The target is the anaerobic ribonucleoside-triphosphate reductase-activating protein from Acholeplasma.

Target sequence: MSNTSTLKLRVNDFISDSIVDGFGLRFVVFTQGCNLRCPGCHNPSTHALDEGKLIELTEIRKKWKRNPLLHGITISGGEPFLQPEPVLELIKMAHEDGLDVNIYSGNTYETLKKKDCPFIHEILKEADILIDGPFIQQLKNLNLLWRGSSNQRIIDLKKTNLTQELVIIPDS

Starting minibinder: MSSREELLRLILRRLRKIVRELLRKLIRELESGEPDWEYIIIIIETIVRLIERYFIGGEEAVDAYIQRYHQ

The predicted pose of the binder on its target:
Amino acid sequence: MSNTSTLKLRVNDFISDSIVDGFGLRFVVFTQGCNLRCPGCHNPSTHALDEGKLIELTEIRKKWKRNPLLHGITISGGEPFLQPEPVLELIKMAHEDGLDVNIYSGNTYETLKKKDCPFIHEILKEADILIDGPFIQQLKNLNLLWRGSSNQRIIDLKKTNLTQELVIIPDS
Amino acid sequence: MSSREELLRLILRRLRKIVRELLRKLIRELESGEPDWEYIIIIIETIVRLIERYFIGGEEAVDAYIQRYHQ
């Protein structure tokens, strides 16, 4: 008997329909918890590992199903890869509902691939877009799409998985 | 122009693109043989909310965007 209907994600906040948090019209989930301490970080409320609200994944799914105009969901916040099991299931639910998935990480793709966690590896297979890399104050650039510093990349995970070569989507 | 003004222009271009897509969906639904009025209301409400957030509240939208992407 699967517990996926009772699986929970620790969440800081949601945005019901954003045009600035990934490609297209997005439902945004800000996960709670981050083990990165980037100087100049402007999302400190998402850092505490024991704060936020535990929310059932089915309740999150109900929220995005209220708006049939969404192109996808964006999973951001602190560090989504600290909660890989519920994040993976959320990605699968989004795909079942015809939504693509953009996911953020303060880790690089290369670091994530090296982790010994099958859920993380499944996320990299299942998500559509990864925005990777830590915020670096010295590389801050306000003109970048959906990221804060120029070291961060927009990775097409679908194409990367198909070609076995990292496919980076360029800036506009 | 400043980096903030360039970001605002980028956001407004995205708003225009999304609103155009939503207006096309609205027109298509209105021209159907049996319009889904609940869906039409959702389209209209979404357009209004996006205009309020990104056009009318554009400076606040820029501030929120800047704050979100420094992790």

All structures and binding effects here are model predictions, and experiments might show something different.

The first design carries I42P/I43E in the binder's second helix, where Ile42 rests against target Pro68 and Leu69, and Ile43 against Leu69. It is predicted to bind far worse than the starting baseline. Pro42 makes no lasting contact, while Glu43 still meets Leu69. Proline probably disrupts the helix, and a carboxylate is a poor partner for a nonpolar patch.

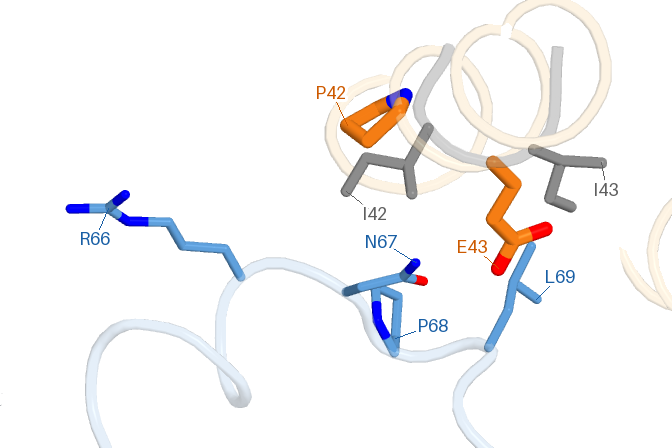
I42P/I43E is shown near target Pro68 and Leu69, with old side chains in gray, new ones in orange and target residues in blue. Each close-up shows one of several predicted models, with close polar atoms joined by dashes; some don't hold up in repeat predictions, and the text doesn't count them.

R14F/H70Y changes first-helix Arg14, which lies against target Trp146, and His70 in the binder's tail, which touches target Lys140 and Gly148. The pair is predicted to diminish binding greatly. The complex cannot be placed reliably, so its contacts cannot explain the loss.

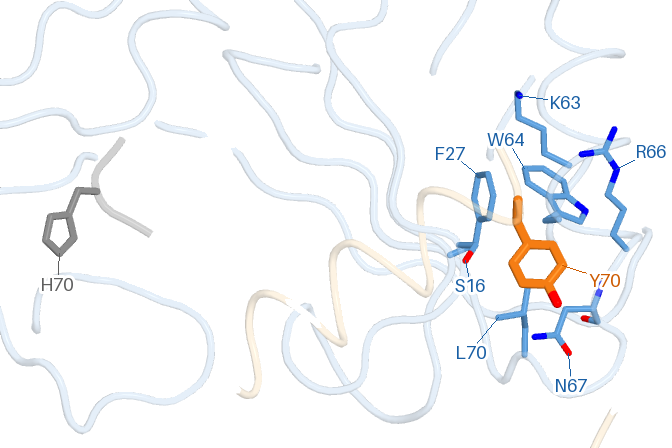
H70Y, with the variant overlaid on the earlier pose, is shown with target Phe27, Trp64 and Arg66.

L50R/R53Y alters two second-helix residues. Leu50 contacts target Ile19 and Leu25, while Arg53 forms a salt bridge and a backbone hydrogen bond with target Asp17. This design is predicted to bind more weakly. Arg50 takes over both Asp17 interactions, and Tyr53 makes no stable contact. The likely cost is leaving Ile19 and Leu25 without their hydrophobic partner.

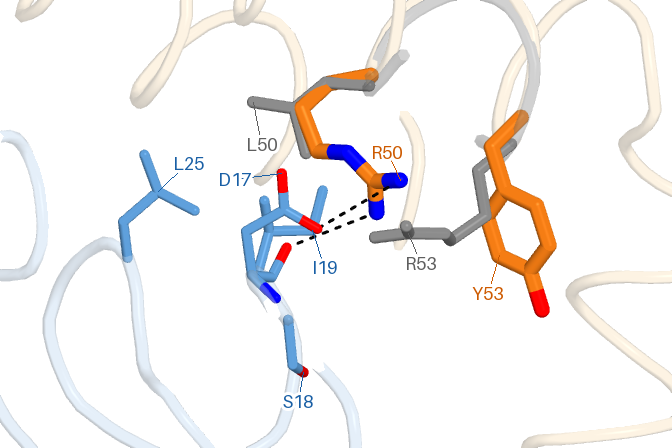
L50R/R53Y is shown with target Asp17, Ile19 and Leu25.

In R49K/Q67I, also on the second helix, the original Arg49 pairs with target Asp17 and Gln67 has no persistent partner. Predicted binding is essentially unchanged. Lys49 keeps the salt bridge and Ile67 stays clear of the target, suggesting that either positive side chain serves at position 49.

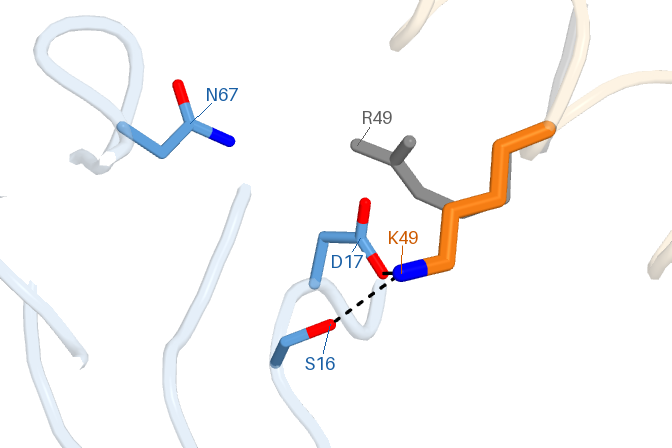
R49K is shown beside target Ser16, Asp17 and Asn67.

R53S/Q67R replaces Arg53, another partner of target Asp17, together with the unengaged Gln67. The design is predicted to bind about as well as the baseline. Ser53 loses the Asp17 interactions, and Arg67 only grazes target His42. The Arg53 salt bridge appears dispensable here, perhaps because binder Arg49 pairs with the same aspartate.

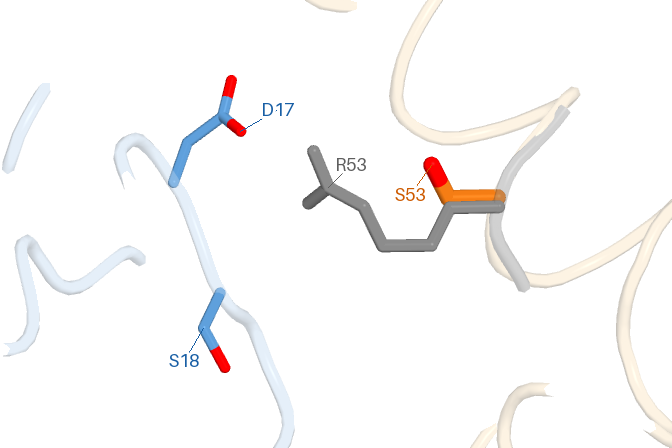
R53S is shown next to target Asp17 and Ser18.

L22M/Y65F mutates one residue in each helix. Leu22 touches target Leu69, while Tyr65 sits against target Val20 and Trp146 and hydrogen-bonds to the backbone of Leu144 and Trp146. No appreciable change in binding is predicted. Met22 keeps Leu69 and adds target Leu25. Phe65 retains the ring contacts without the hydrogen bonds, so the ring probably matters more than the hydroxyl.

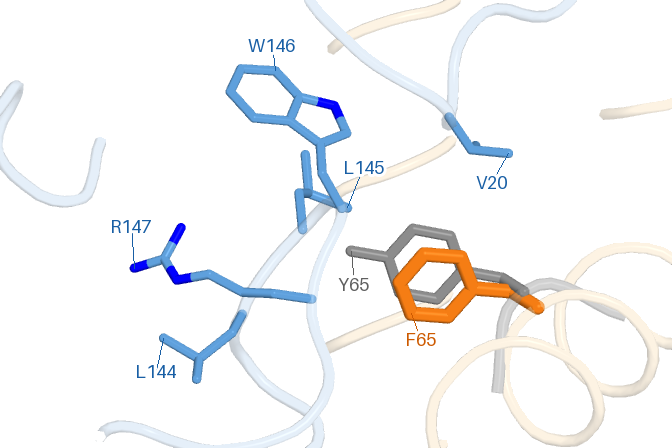
Y65F is shown among target Val20, Leu144 and Trp146.

T46S/H70M/Q71Y changes second-helix Thr46, which contacts target Leu69, and two tail residues: His70, against target Lys140 and Gly148, and Gln71, at the edge of target Phe135. Binding is predicted to stay level. Ser46 makes only light contacts, Met70 additionally reaches target Phe135 and Leu142, and Tyr71 remains peripheral. Small gains and losses may cancel.

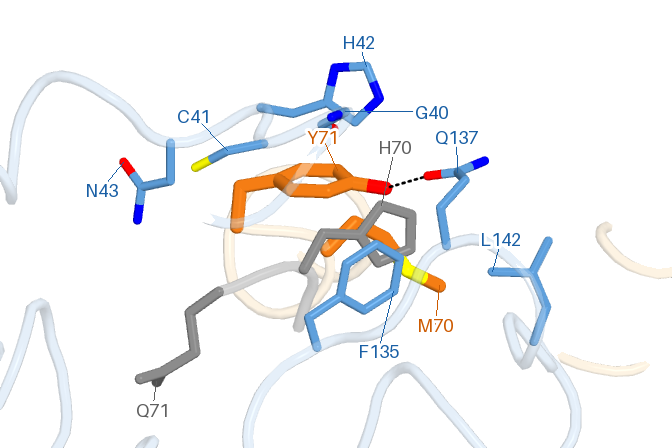
H70M/Q71Y is shown with target His42, Phe135 and Leu142.

E6K/Y65F reverses the charge of first-helix Glu6, which hydrogen-bonds to target Asn143, and again removes the hydroxyl that links binder Tyr65 to the target backbone. The predicted effect is neutral. Lys6 only brushes Asn143, and Phe65 still lies against target Val20 and Trp146. Neither residue's hydrogen bonding seems essential.

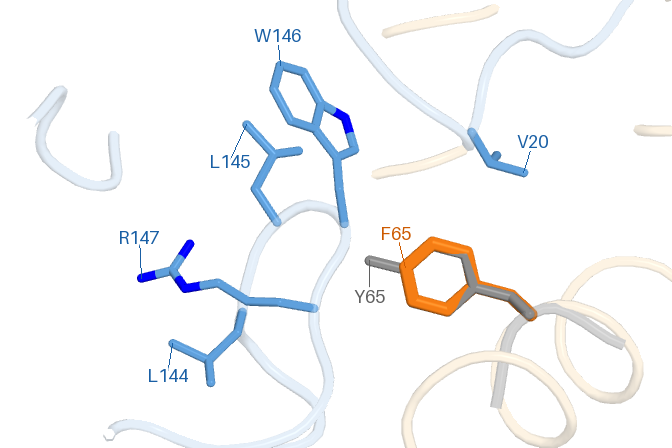
Y65F is shown with target Val20 and the stretch from Leu144 to Arg147.

L50V/R53N shortens Leu50, the partner of target Ile19 and Leu25, and Arg53, the partner of target Asp17. This design is predicted to bind much like the baseline. Both new side chains make only faint contact. New hydrogen bonds elsewhere, from binder Arg14, Thr46 and Arg68 to target Gly22, Asn67 and His42 respectively, may compensate.

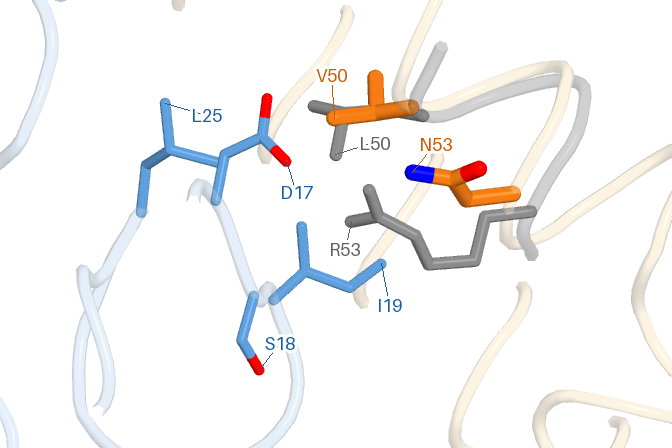
L50V/R53N is shown facing target Asp17, Ile19 and Leu25.

R14Y/R53Q/R68Y replaces three arginines. Arg14 touches target Trp146, Arg53 pairs with target Asp17, and Arg68, late in the second helix, bridges to target Asp21 and contacts Phe30. The combination is predicted to bind worse. Tyr14 lies against target Leu145 and Trp146 and Tyr68 keeps Phe30, but both salt bridges disappear. Since losing Arg53 was tolerated earlier, positions 14 and 68 are the likelier causes.

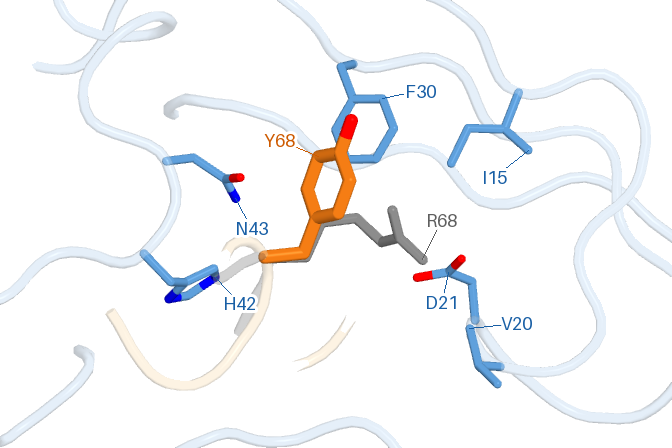
R68Y is shown near target Asp21, Phe30 and His42.

E6R/I18H/Q67R changes Glu6, hydrogen-bonded to target Asn143, first-helix Ile18, which contacts target Ile19 and Gly24, and the unengaged Gln67. It is predicted to bind better and becomes the baseline, with all three mutations carried forward. His18 keeps the isoleucine's partners, Arg6 skims Asn143, and Arg67 has no stable contact. Binder Arg14 and Thr46 gain hydrogen bonds to target Gly22 and Asn67, but these also appeared in the neutral L50V/R53N design. The contacts therefore leave the gain unexplained, and no single mutation can be credited.

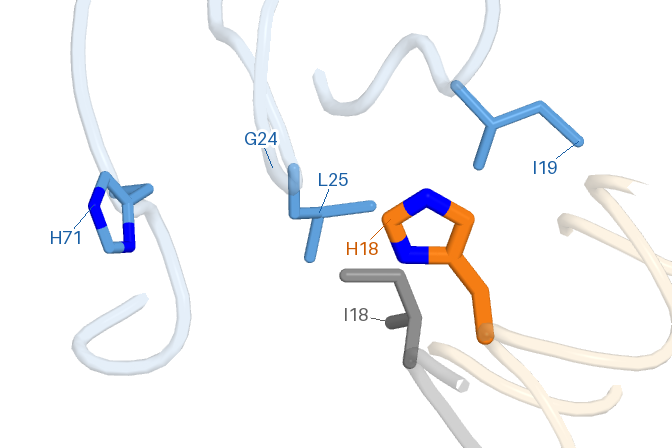
I18H is shown with target Ile19, Gly24 and Leu25.

S3A/L50V/R53K alters Ser3, which touches target Leu142 from the start of the first helix, Leu50, now against target Asp17, Ile19 and Leu25, and Arg53, paired with Asp17. The set is predicted to diminish binding. Ala3 keeps its contact, but Val50 and Lys53 hardly reach the target. Similar losses were tolerated with L50V/R53N, so the difference may lie in the baseline, in the absence of compensating bonds, or in Ala3.

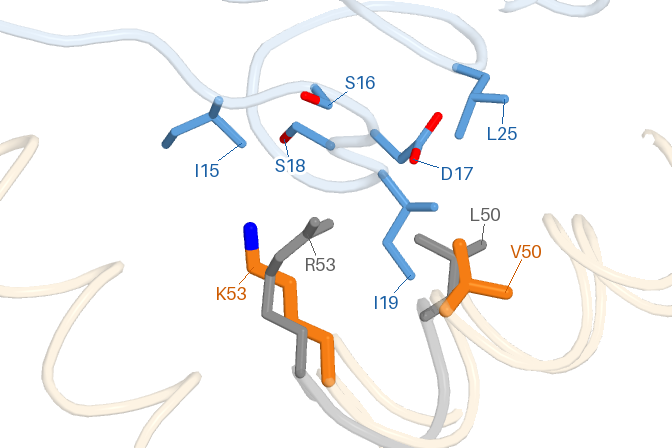
L50V/R53K is shown with target Ile15, Asp17, Ile19 and Leu25.

F55G/Y69K changes two second-helix residues. Phe55 has no consistent target contact. Tyr69 hydrogen-bonds to target Asp21, Tyr104 and the Gly148 backbone, and also touches Trp146 and Arg147. The pair is predicted to boost binding, and both mutations join the baseline. Lys69 forms a salt bridge with Asp21 while lying against Tyr104 and Trp146. Binder Arg68 gives up Asp21, and binder Arg67 now meets target His42 and Asn43. Lysine plausibly suits this site by offering a charged tip to the aspartate and a hydrocarbon stem to the rings. Gly55 makes no contact, although an indirect contribution is possible.

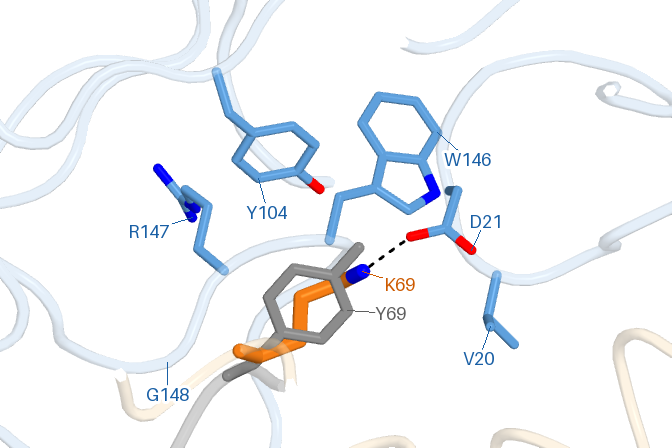
Y69K is shown among target Asp21, Tyr104 and Trp146.

In L15F/I66D/R68K, first-helix Leu15 originally grazes target Ile19, and second-helix Ile66 grazes target His42 and Leu142. Arg68 now pairs with target Asp13 and contacts Phe30. The design is predicted to bind far more weakly. Phe15 remains marginal, Asp66 gains a salt bridge with target Lys140, and Lys68 keeps Phe30 but loses Asp13. Binder Arg67 also loses target Asn43. Arginine's broader charged group may be needed at position 68, though either other mutation could be costly too.

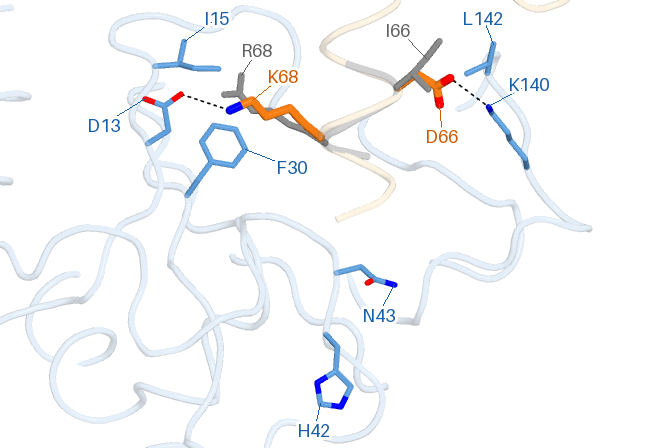
I66D/R68K is shown with target Asp13, Phe30, Lys140 and Leu142.

Y39K/I66L replaces second-helix Tyr39, which covers target Pro68 and Leu69, and the lightly engaged Ile66. It is predicted to bind worse. Leu66 settles against target Leu142, but Lys39 scarcely touches Leu69. Binder Leu22 also loses Leu69, and binder Arg67 loses target Asn43. Uncovering the nonpolar patch is the probable cost.

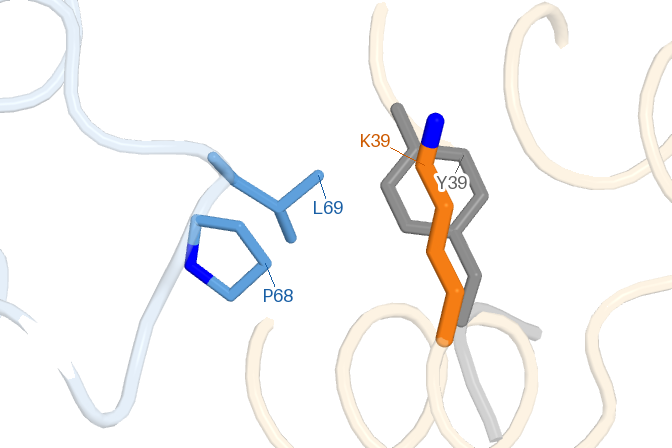
Y39K is shown beside target Pro68 and Leu69.

R53M/K69E replaces the positive residues paired with target Asp17 and Asp21, respectively. These mutations are predicted to diminish binding. Met53 makes little contact, while Glu69 hydrogen-bonds to target Tyr104 but places a negative charge close to Asp21. Repulsion in place of a salt bridge is the likeliest reason, consistent with the result for Lys69.

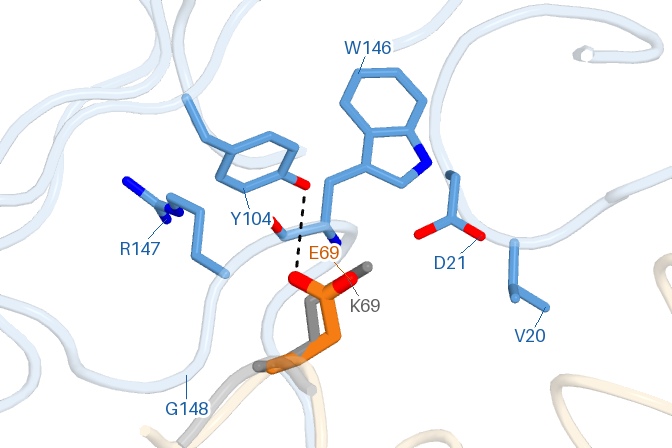
K69E is shown with target Asp21, Tyr104 and Trp146.

S3Q/Y39R/L50M changes Ser3 at target Leu142, Tyr39 at target Pro68 and Leu69, and Leu50 at target Asp17, Ile19 and Leu25. The design is predicted to bind more weakly. Gln3 keeps its partner, Met50 retains only Ile19, and Arg39 just brushes Leu69. As with Y39K, binder Leu22 loses Leu69, again suggesting that a long, charged side chain cannot stand in for the ring.

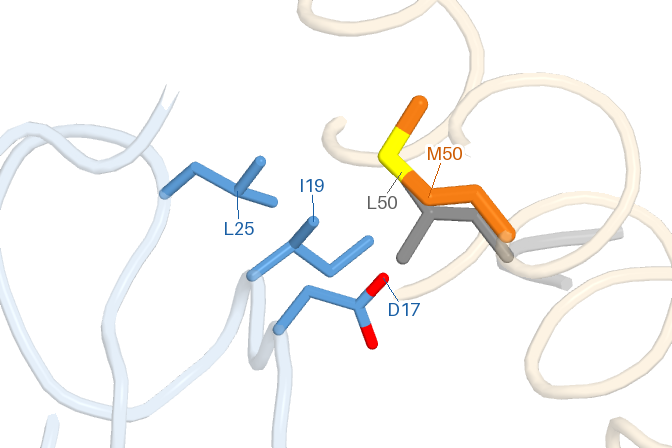
L50M is shown facing target Asp17, Ile19 and Leu25.

L7V/R14A/K69P mutates first-helix Leu7, which lightly touches target Leu142, Arg14, now hydrogen-bonded to the target Ile19 backbone, and Lys69, paired with target Asp21. The result is predicted to bind worse. Val7 loses contact, Ala14 touches Ile19 without the hydrogen bond, and Pro69 shifts to target Asn43. Binder Arg68 switches from Asp13 back to Asp21. The lost polar interactions and a proline-distorted helix end could both contribute.

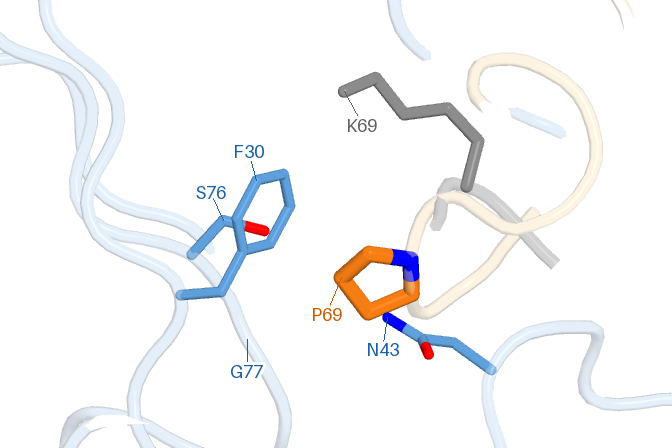
K69P, with the old binder overlaid on the new pose, is shown near target Phe30, Asn43, Ser76 and Gly77.

The best design overall is the baseline established by F55G/Y69K, which carries E6R/I18H/F55G/Q67R/Y69K relative to the start. It is predicted to bind more tightly than the starting minibinder, and its interface is modelled with confidence.

Best design: MSSRERLLRLILRRLRKHVRELLRKLIRELESGEPDWEYIIIIIETIVRLIERYGIGGEEAVDAYIRRKHQ

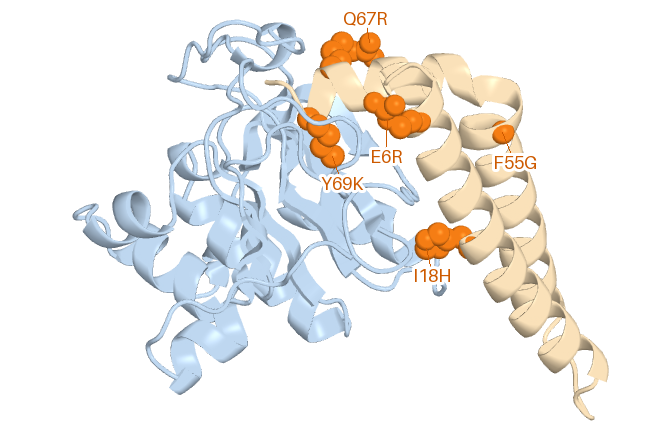
The final complex is shown with the target in pale blue, the binder in pale orange and side chains that differ from the start as orange spheres.

The predictions favor a binder that covers the target's nonpolar patches and meets its aspartates with positive charge, although every design combined mutations and individual roles are inferred. At target Pro68 and Leu69, they favor an aromatic residue at binder position 39 and hydrophobic residues at 22, 42 and 43. Around target Ile19, Val20 and Leu25, they favor leucine at binder position 50 and a tyrosine or phenylalanine at 65. Binder His18 and the untested Tyr54 also line this surface, and every design replacing binder Arg14 is predicted to bind worse.

Among the charged contacts, the predictions favor binder Lys69 between target Asp21, Tyr104 and Trp146, and binder Arg68 at target Asp13 and Phe30. Either arginine or lysine at binder position 49 serves target Asp17, while the second salt bridge, from binder Arg53, is sometimes dispensable. They disfavor proline at binder positions 42 and 69, a negative charge beside target Asp21, and charged replacements at binder positions 39, 43 and 50, where the target presents nonpolar side chains.